Client: Which surface does my 85-residue minibinder cover? The target is an SMP-30/gluconolactonase/LRE-like region domain-containing protein from Aspergillaceae.

Target, possibly a single domain: MWNHITKKIIIADFKQGILELDPISRELQTIVSRYQGERLEGPNDLVISTDGVIYFTDQEMTGLRDPTARVFRLYPDGCLQLIISNGPSPNGLVLSRDEKALFVAMTRDNAVWYVPLLSDGSVQRIGRFSGYYGIGGPDGMAQDAEGNVLVAHSTLGTVFVHATNGELVMKIKSPRGVHTTNLTWGGPLMNVLYIVESETATILKVDWHCDGWLMNLEKE

Starting binder: GEPRLQELPLAGVPIDRNVFFFRSPDPDEPEDYVAVQSGDEVYIFNLDDPDEPVATMDVDEFLDLLAALVQAGFRLLSAVKIDRR

Computed backbone of the complex, before any changes:
Amino acid sequence: MWNHITKKIIIADFKQGILELDPISRELQTIVSRYQGERLEGPNDLVISTDGVIYFTDQEMTGLRDPTARVFRLYPDGCLQLIISNGPSPNGLVLSRDEKALFVAMTRDNAVWYVPLLSDGSVQRIGRFSGYYGIGGPDGMAQDAEGNVLVAHSTLGTVFVHATNGELVMKIKSPRGVHTTNLTWGGPLMNVLYIVESETATILKVDWHCDGWLMNLEKE
Amino acid sequence: GEPRLQELPLAGVPIDRNVFFFRSPDPDEPEDYVAVQSGDEVYIFNLDDPDEPVATMDVDEFLDLLAALVQAGFRLLSAVKIDRR
């Protein structure tokens, strides 16, 4: 993930923690590996706010029996906060467009959690933004410029598209495998959706009706 | 409108870690590339012709290349993770 504030690439590494690659010096360094003396248990995904705040998931191979995985917030000054400590396999995440809420794919809850972020930084009542069924769960997520939340479901071969109020407005079905695990934006106007389907090693391409929403992408 | 779905099969490379999307520096005719990670190897495809990789390298070589591409004006559009089961 590109950090437009520091001009460096931020990497979630399952074994080493949160890493930072300086593209000028080509120096790779660990910027987070521990919380209160304990190693991170498997950083999975991250999103970076306009102000350079990094939100990341620490998945820890958890599920409904042991929903103890975590979601962290890292400020630019190095302050690391635990904001969720009861996650059943937290995976992909996106910030709302106004950055007042976080959407977290909780794979083993088969749901996307809505996490309100108050102006003082506190986290309020968490609810489910969307829910699914099946033996897998939501994995990667993206958001478009209209606020639709796109959710790749890792065993249904489907990207679910939800309006800002949570209503399902579209399904995109894979014509090949059923492991739709992640998605991202591309194309000249960032108006092409790419969906990663890992069962058959396929990337699916969909022309989108509006631009994607990415923090490190300014409109041209 | 209705979604128009296209398949980019990427020579059947088993994608098991990270996927990187990046764009060439020409603002008028940008070319988009995808780098897919399979184990310790990275396969790079041009998204306009994704049948065969244009380059293959290990992860360390790819990180060096990524840094050089950013310096040359390439844009890292996104890096997406494959959730391993």

Consultant: The surface in question is a spread of strands and loops, mostly from the two ends of the target sequence, mixing hydrophobic and charged side chains. All structures and binding outcomes here are computed, not measured.

Client: What does Lys81Arg do, in a binder loop?

Consultant: The starting design has no reliable placement on the target, so Lys81 has no assignable partners. The edit is predicted to be neutral. Arginine keeps the positive charge, and the placement remains uncertain.

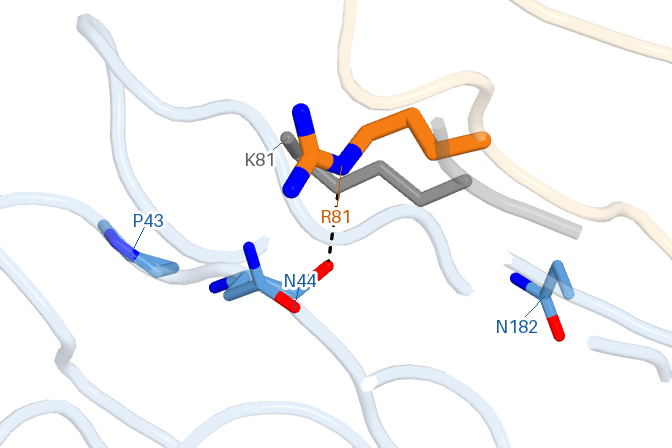
Lys81Arg near target Pro43, Asn44 and Asn182, with the old side chain gray, the new one orange and target residues blue. Each close-up shows one of several predicted models, with close polar atoms joined by dashes; the discussion ignores those that don't recur across predictions.

Client: And Arg4Val, in another loop?

Consultant: Arg4 likewise has no trustworthy contacts. The modelled interaction is about the same. Trading a long, charged side chain for a small hydrophobic one does not settle the binder.

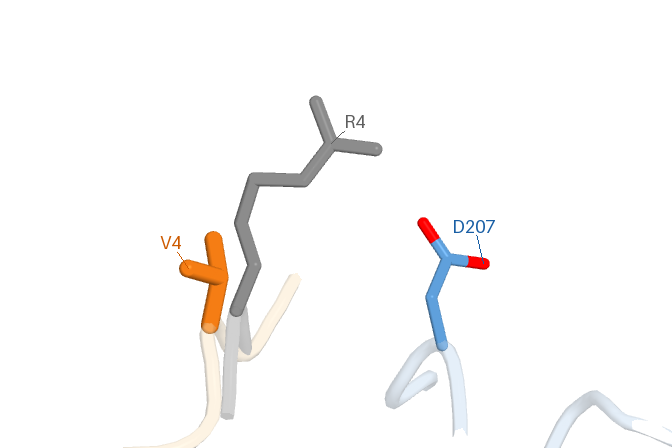
Arg4Val, shown with target Asp207.

Client: What about Leu63Val, in the helix?

Consultant: What Leu63 touches is also uncertain. There is no appreciable predicted gain or loss, and the shorter valine finds no consistent partner on the target.

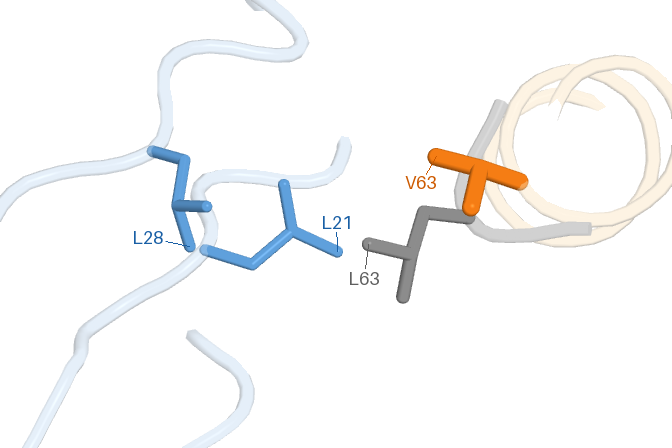
Leu63Val, shown with target Leu21 and Leu28.

Client: How does Glu7His fare, in the first strand?

Consultant: Glu7 has no dependable contacts at this stage. The predicted effect is negligible, and removing the negative charge leaves the docking unresolved.

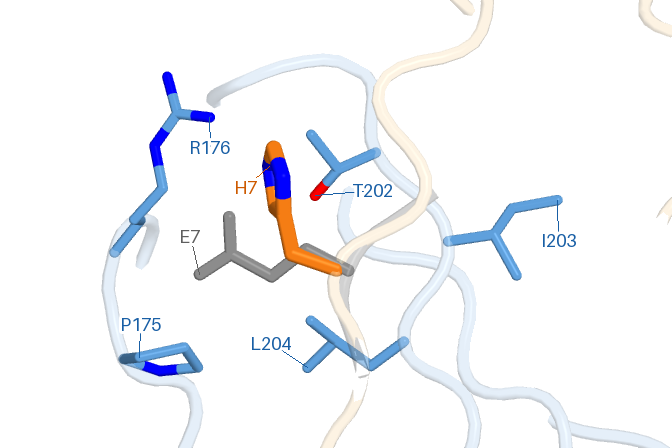
Glu7His with target Pro175, Arg176 and Thr202 to Leu204.

Client: And its neighbour, Gln6Glu?

Consultant: Gln6 cannot be placed against the target either. This edit is predicted to be neutral, so the starting design remains the parent, the best so far. Without a defined complex, such results say little about what a position prefers.

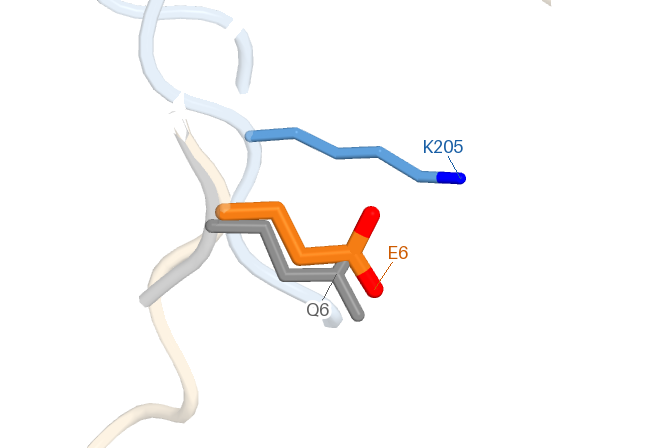
Gln6Glu, shown with target Lys205.

Client: What happens with Val13Thr?

Consultant: Val13 sits in a loop, with no assignable contacts. The predicted gain is large, and this mutant becomes the parent. Thr13 only grazes target Ala201, which does not explain the gain. Threonine keeps valine's branched shape but replaces a methyl with a hydroxyl, perhaps favoring a loop conformation that suits docking.

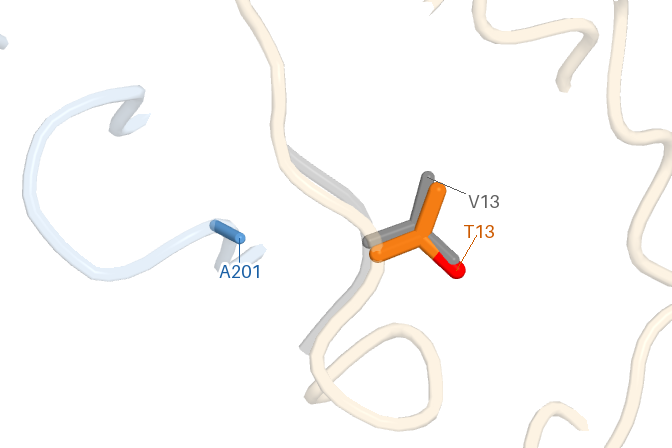
Val13Thr beside target Ala201.

Client: On that parent, what does Gln6Arg do?

Consultant: Gln6 now rests against target Lys205, and their backbones share a hydrogen bond. The edit is predicted to be deleterious. Arg6 keeps both contacts, but binder Leu76 loses its packing against target Ile9. Placing a positive charge beside a lysine may be the cost.

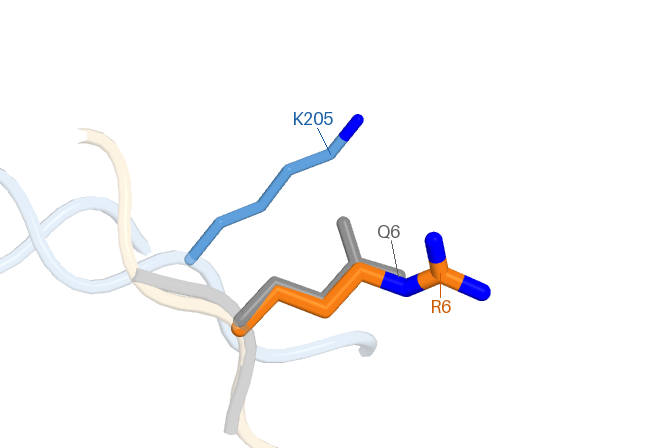
Gln6Arg beside target Lys205.

Client: What about Ile82Met?

Consultant: Ile82, in a loop, lies against target Ile11 and makes backbone hydrogen bonds with target Ala12 and Phe14. The modelled interaction gets much weaker. The binder shifts: Met82 meets target Val196, Ser198 and Ala201, and its backbone bonds to target Thr181. New packing forms on target Tyr194 and Ile203, but binder Gln6, Glu7 and Leu10 lose contacts. Branched isoleucine probably holds this loop in a way flexible methionine cannot.

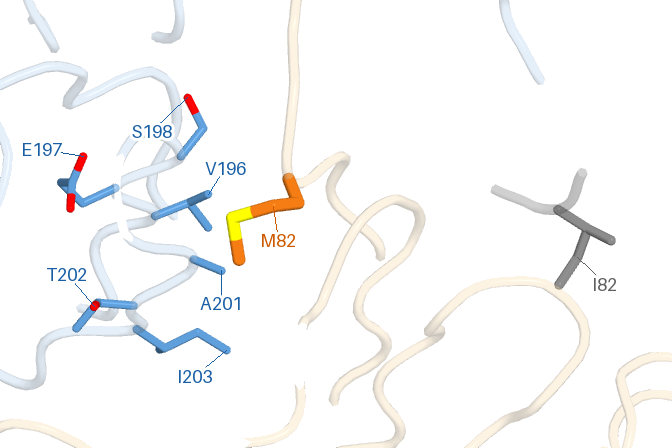
Ile82Met, with the old binder laid onto the new pose, near target Val196, Ser198 and Ala201.

Client: And Arg23Gln, in the second strand?

Consultant: Arg23 hydrogen-bonds to the backbone of target Gly187 and leans on target Pro188 and Met190. The predicted effect is strongly positive, so the edit joins Val13Thr in the parent. Gln23 keeps the hydrogen bond without that packing, while binder Ala67 and Leu76 lose contact with target Leu21 and Met1, respectively. Lost contacts hardly explain a gain, though a shorter, uncharged donor may fit this target loop more easily.

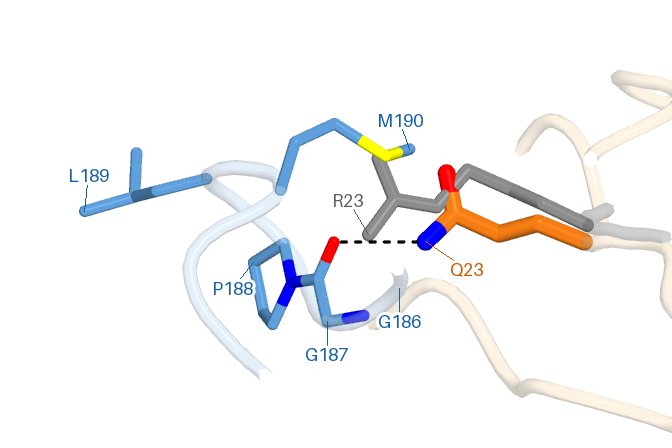
Arg23Gln beside target residues Gly186 to Met190.

Client: What does Asp32Ala do, in the third strand?

Consultant: Asp32 hydrogen-bonds to the target's Gly187 backbone and to Tyr194, which it also packs against. The prediction is essentially unchanged, and the parent stays. Ala32 retains only the packing, while binder Pro30, Leu77 and Asp83 pick up contacts with target Gly187, Gly186 and Phe14, respectively. These may offset the missing bonds.

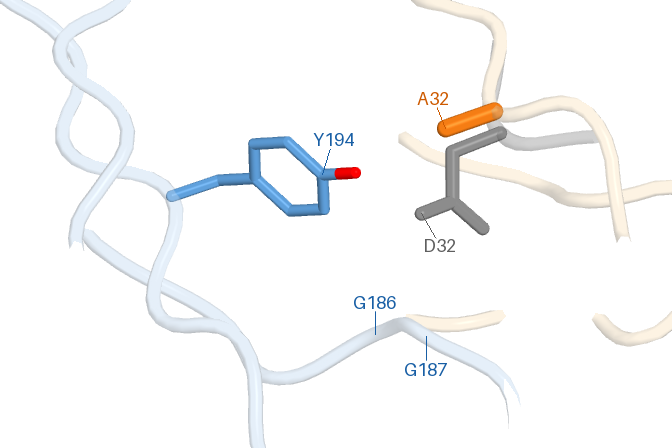
Asp32Ala with target Gly186, Gly187 and Tyr194.

Client: How about the pair Leu5Ile/Ala68Asp?

Consultant: Loop residue Leu5 sits against target Pro175, Leu204 and Val206, while helix residue Ala68 just brushes target Arg26. The modelled interaction gets stronger, and both edits enter the parent. Ile5 adds target Ile172 to its partners, and Asp68 forms a salt bridge with Arg26. Elsewhere, binder Ile15 reaches target Val196, and binder Asp64 and Gln71 gain hydrogen bonds to target Arg26 and Pro23, respectively. Fuller hydrophobic packing and charge pairing could each help, but neither edit can be credited alone.

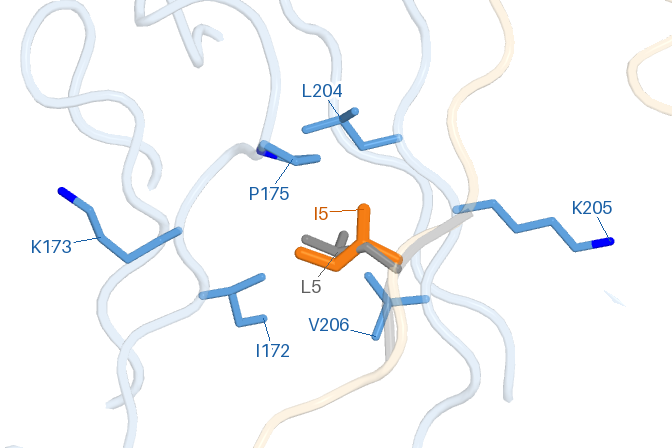
Leu5Ile among target Ile172, Pro175, Leu204 and Val206.

Client: And Asp83Asn/Arg84His, in the binder's tail?

Consultant: Asp83 lies near the similarly charged target Asp13, and Arg84 rests on target Leu28. Together the edits are predicted to be neutral, and they are not kept. Asn83 lightly touches target Asp13 and Phe14, while His84 hydrogen-bonds to Asp13 and packs against it and target Gln16. Relieving the repulsion and adding bonds may merely balance the lost Leu28 contact.

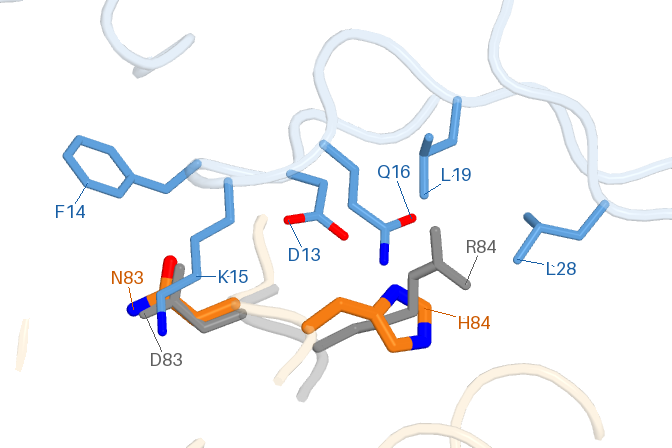
Asp83Asn/Arg84His with target Asp13, Phe14, Gln16 and Leu28.

Client: What comes of Leu47Phe/Leu63Met?

Consultant: Loop residue Leu47 contacts target Tyr194 and Ile203, and Leu63 skims target Ile11, Leu21 and Leu28. The result is a predicted loss. Phe47 keeps the same partners and Met63 settles on Ile11, but binder Ala79 leaves target Leu46, and binder Asp83 moves away from target Asp13. Either replacement could be nudging the binder's tail out of place.

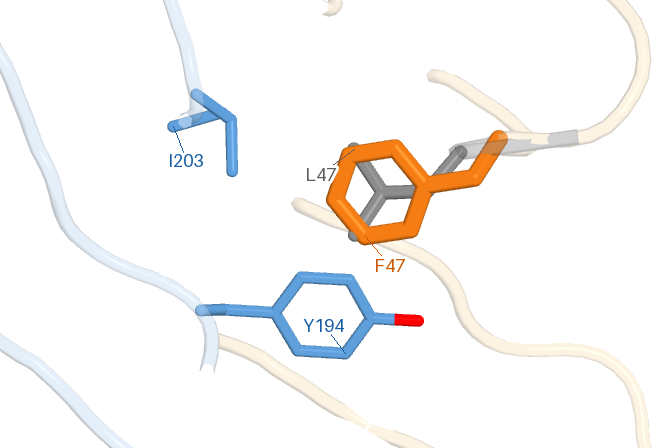
Leu47Phe beside target Tyr194 and Ile203.

Client: And Ala67Met, in the helix?

Consultant: Ala67 nestles against target Pro23 and Arg26. The predicted effect is negative. Met67 additionally reaches target Leu21, but binder Ala79 and Lys81 lose their packing on target Leu46 and Asn44, respectively. The longer side chain probably buys its local contact by disturbing the fit elsewhere.

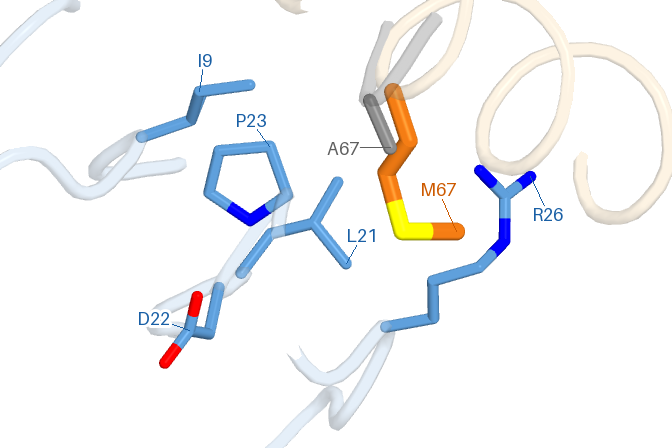
Ala67Met with target Ile9, Leu21, Pro23 and Arg26.

Client: What does Val80Gly do?

Consultant: Loop residue Val80 covers target Ile11 and pairs its backbone with target Ala12. The modelled interaction gets weaker. Gly80 keeps the backbone bond but loses the packing, and binder Lys81 loses its salt bridge to target Asp45. Binder Arg75 gains contact with target Met190, and binder Asp83 leaves target Asp13, apparently without compensating. Glycine likely loosens the loop as well as removing hydrophobic surface.

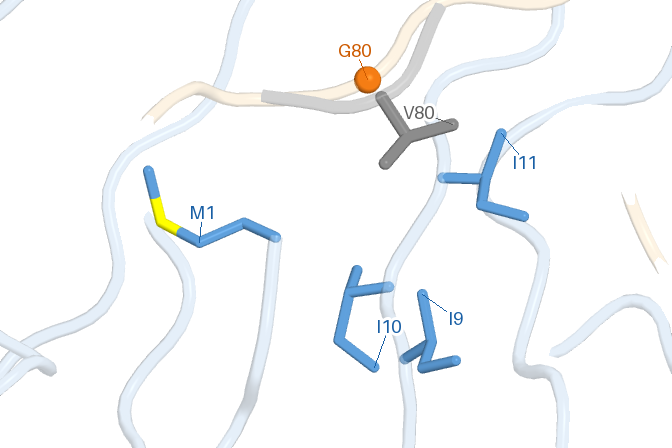
Val80Gly with target Met1, Ile9, Ile10 and Ile11.

Client: What about Gln6Phe?

Consultant: Gln6 still has its packing and backbone bond with target Lys205. This edit is predicted to be deleterious. Phe6 touches Lys205, but its backbone bonds to target Ile203 instead, suggesting altered strand pairing. With arginine also unfavorable, a moderately sized polar residue may suit this position, although glutamate's neutral result comes from an undocked parent.

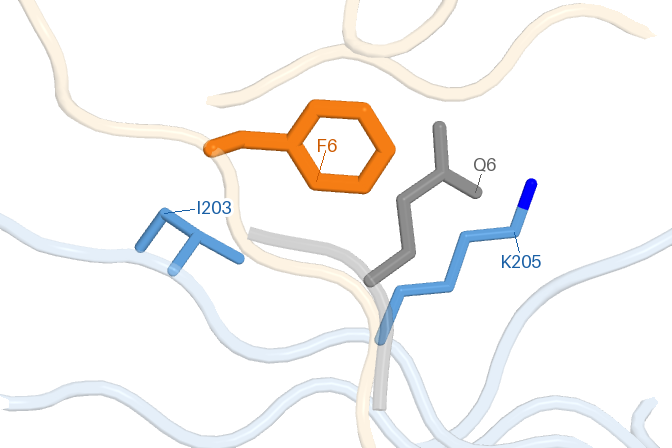
Gln6Phe, with the old binder laid onto the new pose, near target Ile203 and Lys205.

Client: Which design comes out best overall?

Consultant: The one carrying Leu5Ile/Val13Thr/Arg23Gln/Ala68Asp. It shows a large predicted gain over the start and has a confidently modelled interface.

Its sequence: GEPRIQELPLAGTPIDRNVFFFQSPDPDEPEDYVAVQSGDEVYIFNLDDPDEPVATMDVDEFLDLLADLVQAGFRLLSAVKIDRR

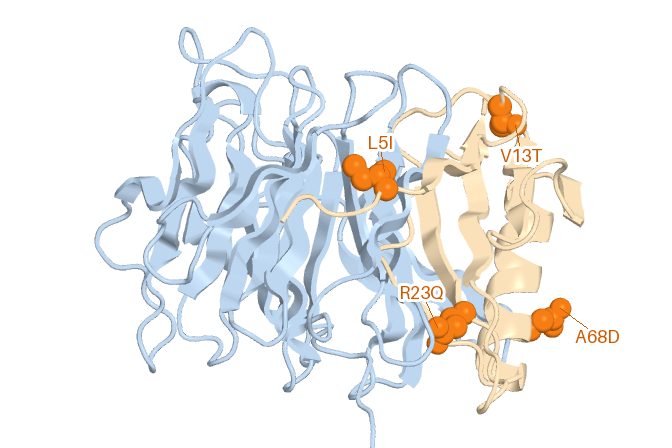
The whole final complex, with the target pale blue, the binder pale orange and side chains that differ from the start as orange spheres.

Client: So what does this target want from a binder?

Consultant: The predictions favor backbone pairing at two sites, supported by hydrophobic packing. Binder Gln6, Leu8 and Leu10 pair with target Lys205, Ile203 and Ala201, while binder Val80 and Ile82 pair with the target's Ala12 to Phe14 stretch and lay branched side chains on its Ile11. Binder Phe21 and Leu47 cover target Tyr194 and Ile203, and binder Leu66, Val70 and Leu76 gather around target Ile9. Salt bridges join binder Glu7, Arg17, Asp68 and Lys81 to target Arg176, Glu60, Arg26 and Asp45, respectively.

On the binder, the largest predicted gains come with threonine at 13 and glutamine at 23, though contacts explain neither well. Isoleucine at 5 and aspartate at 68 are favored as a pair. The predictions disfavor arginine or phenylalanine at 6, methionine at 67 or 82, glycine at 80, and Leu47Phe/Leu63Met together. An extra local contact appears to be worth little if it disturbs the rest of the interface.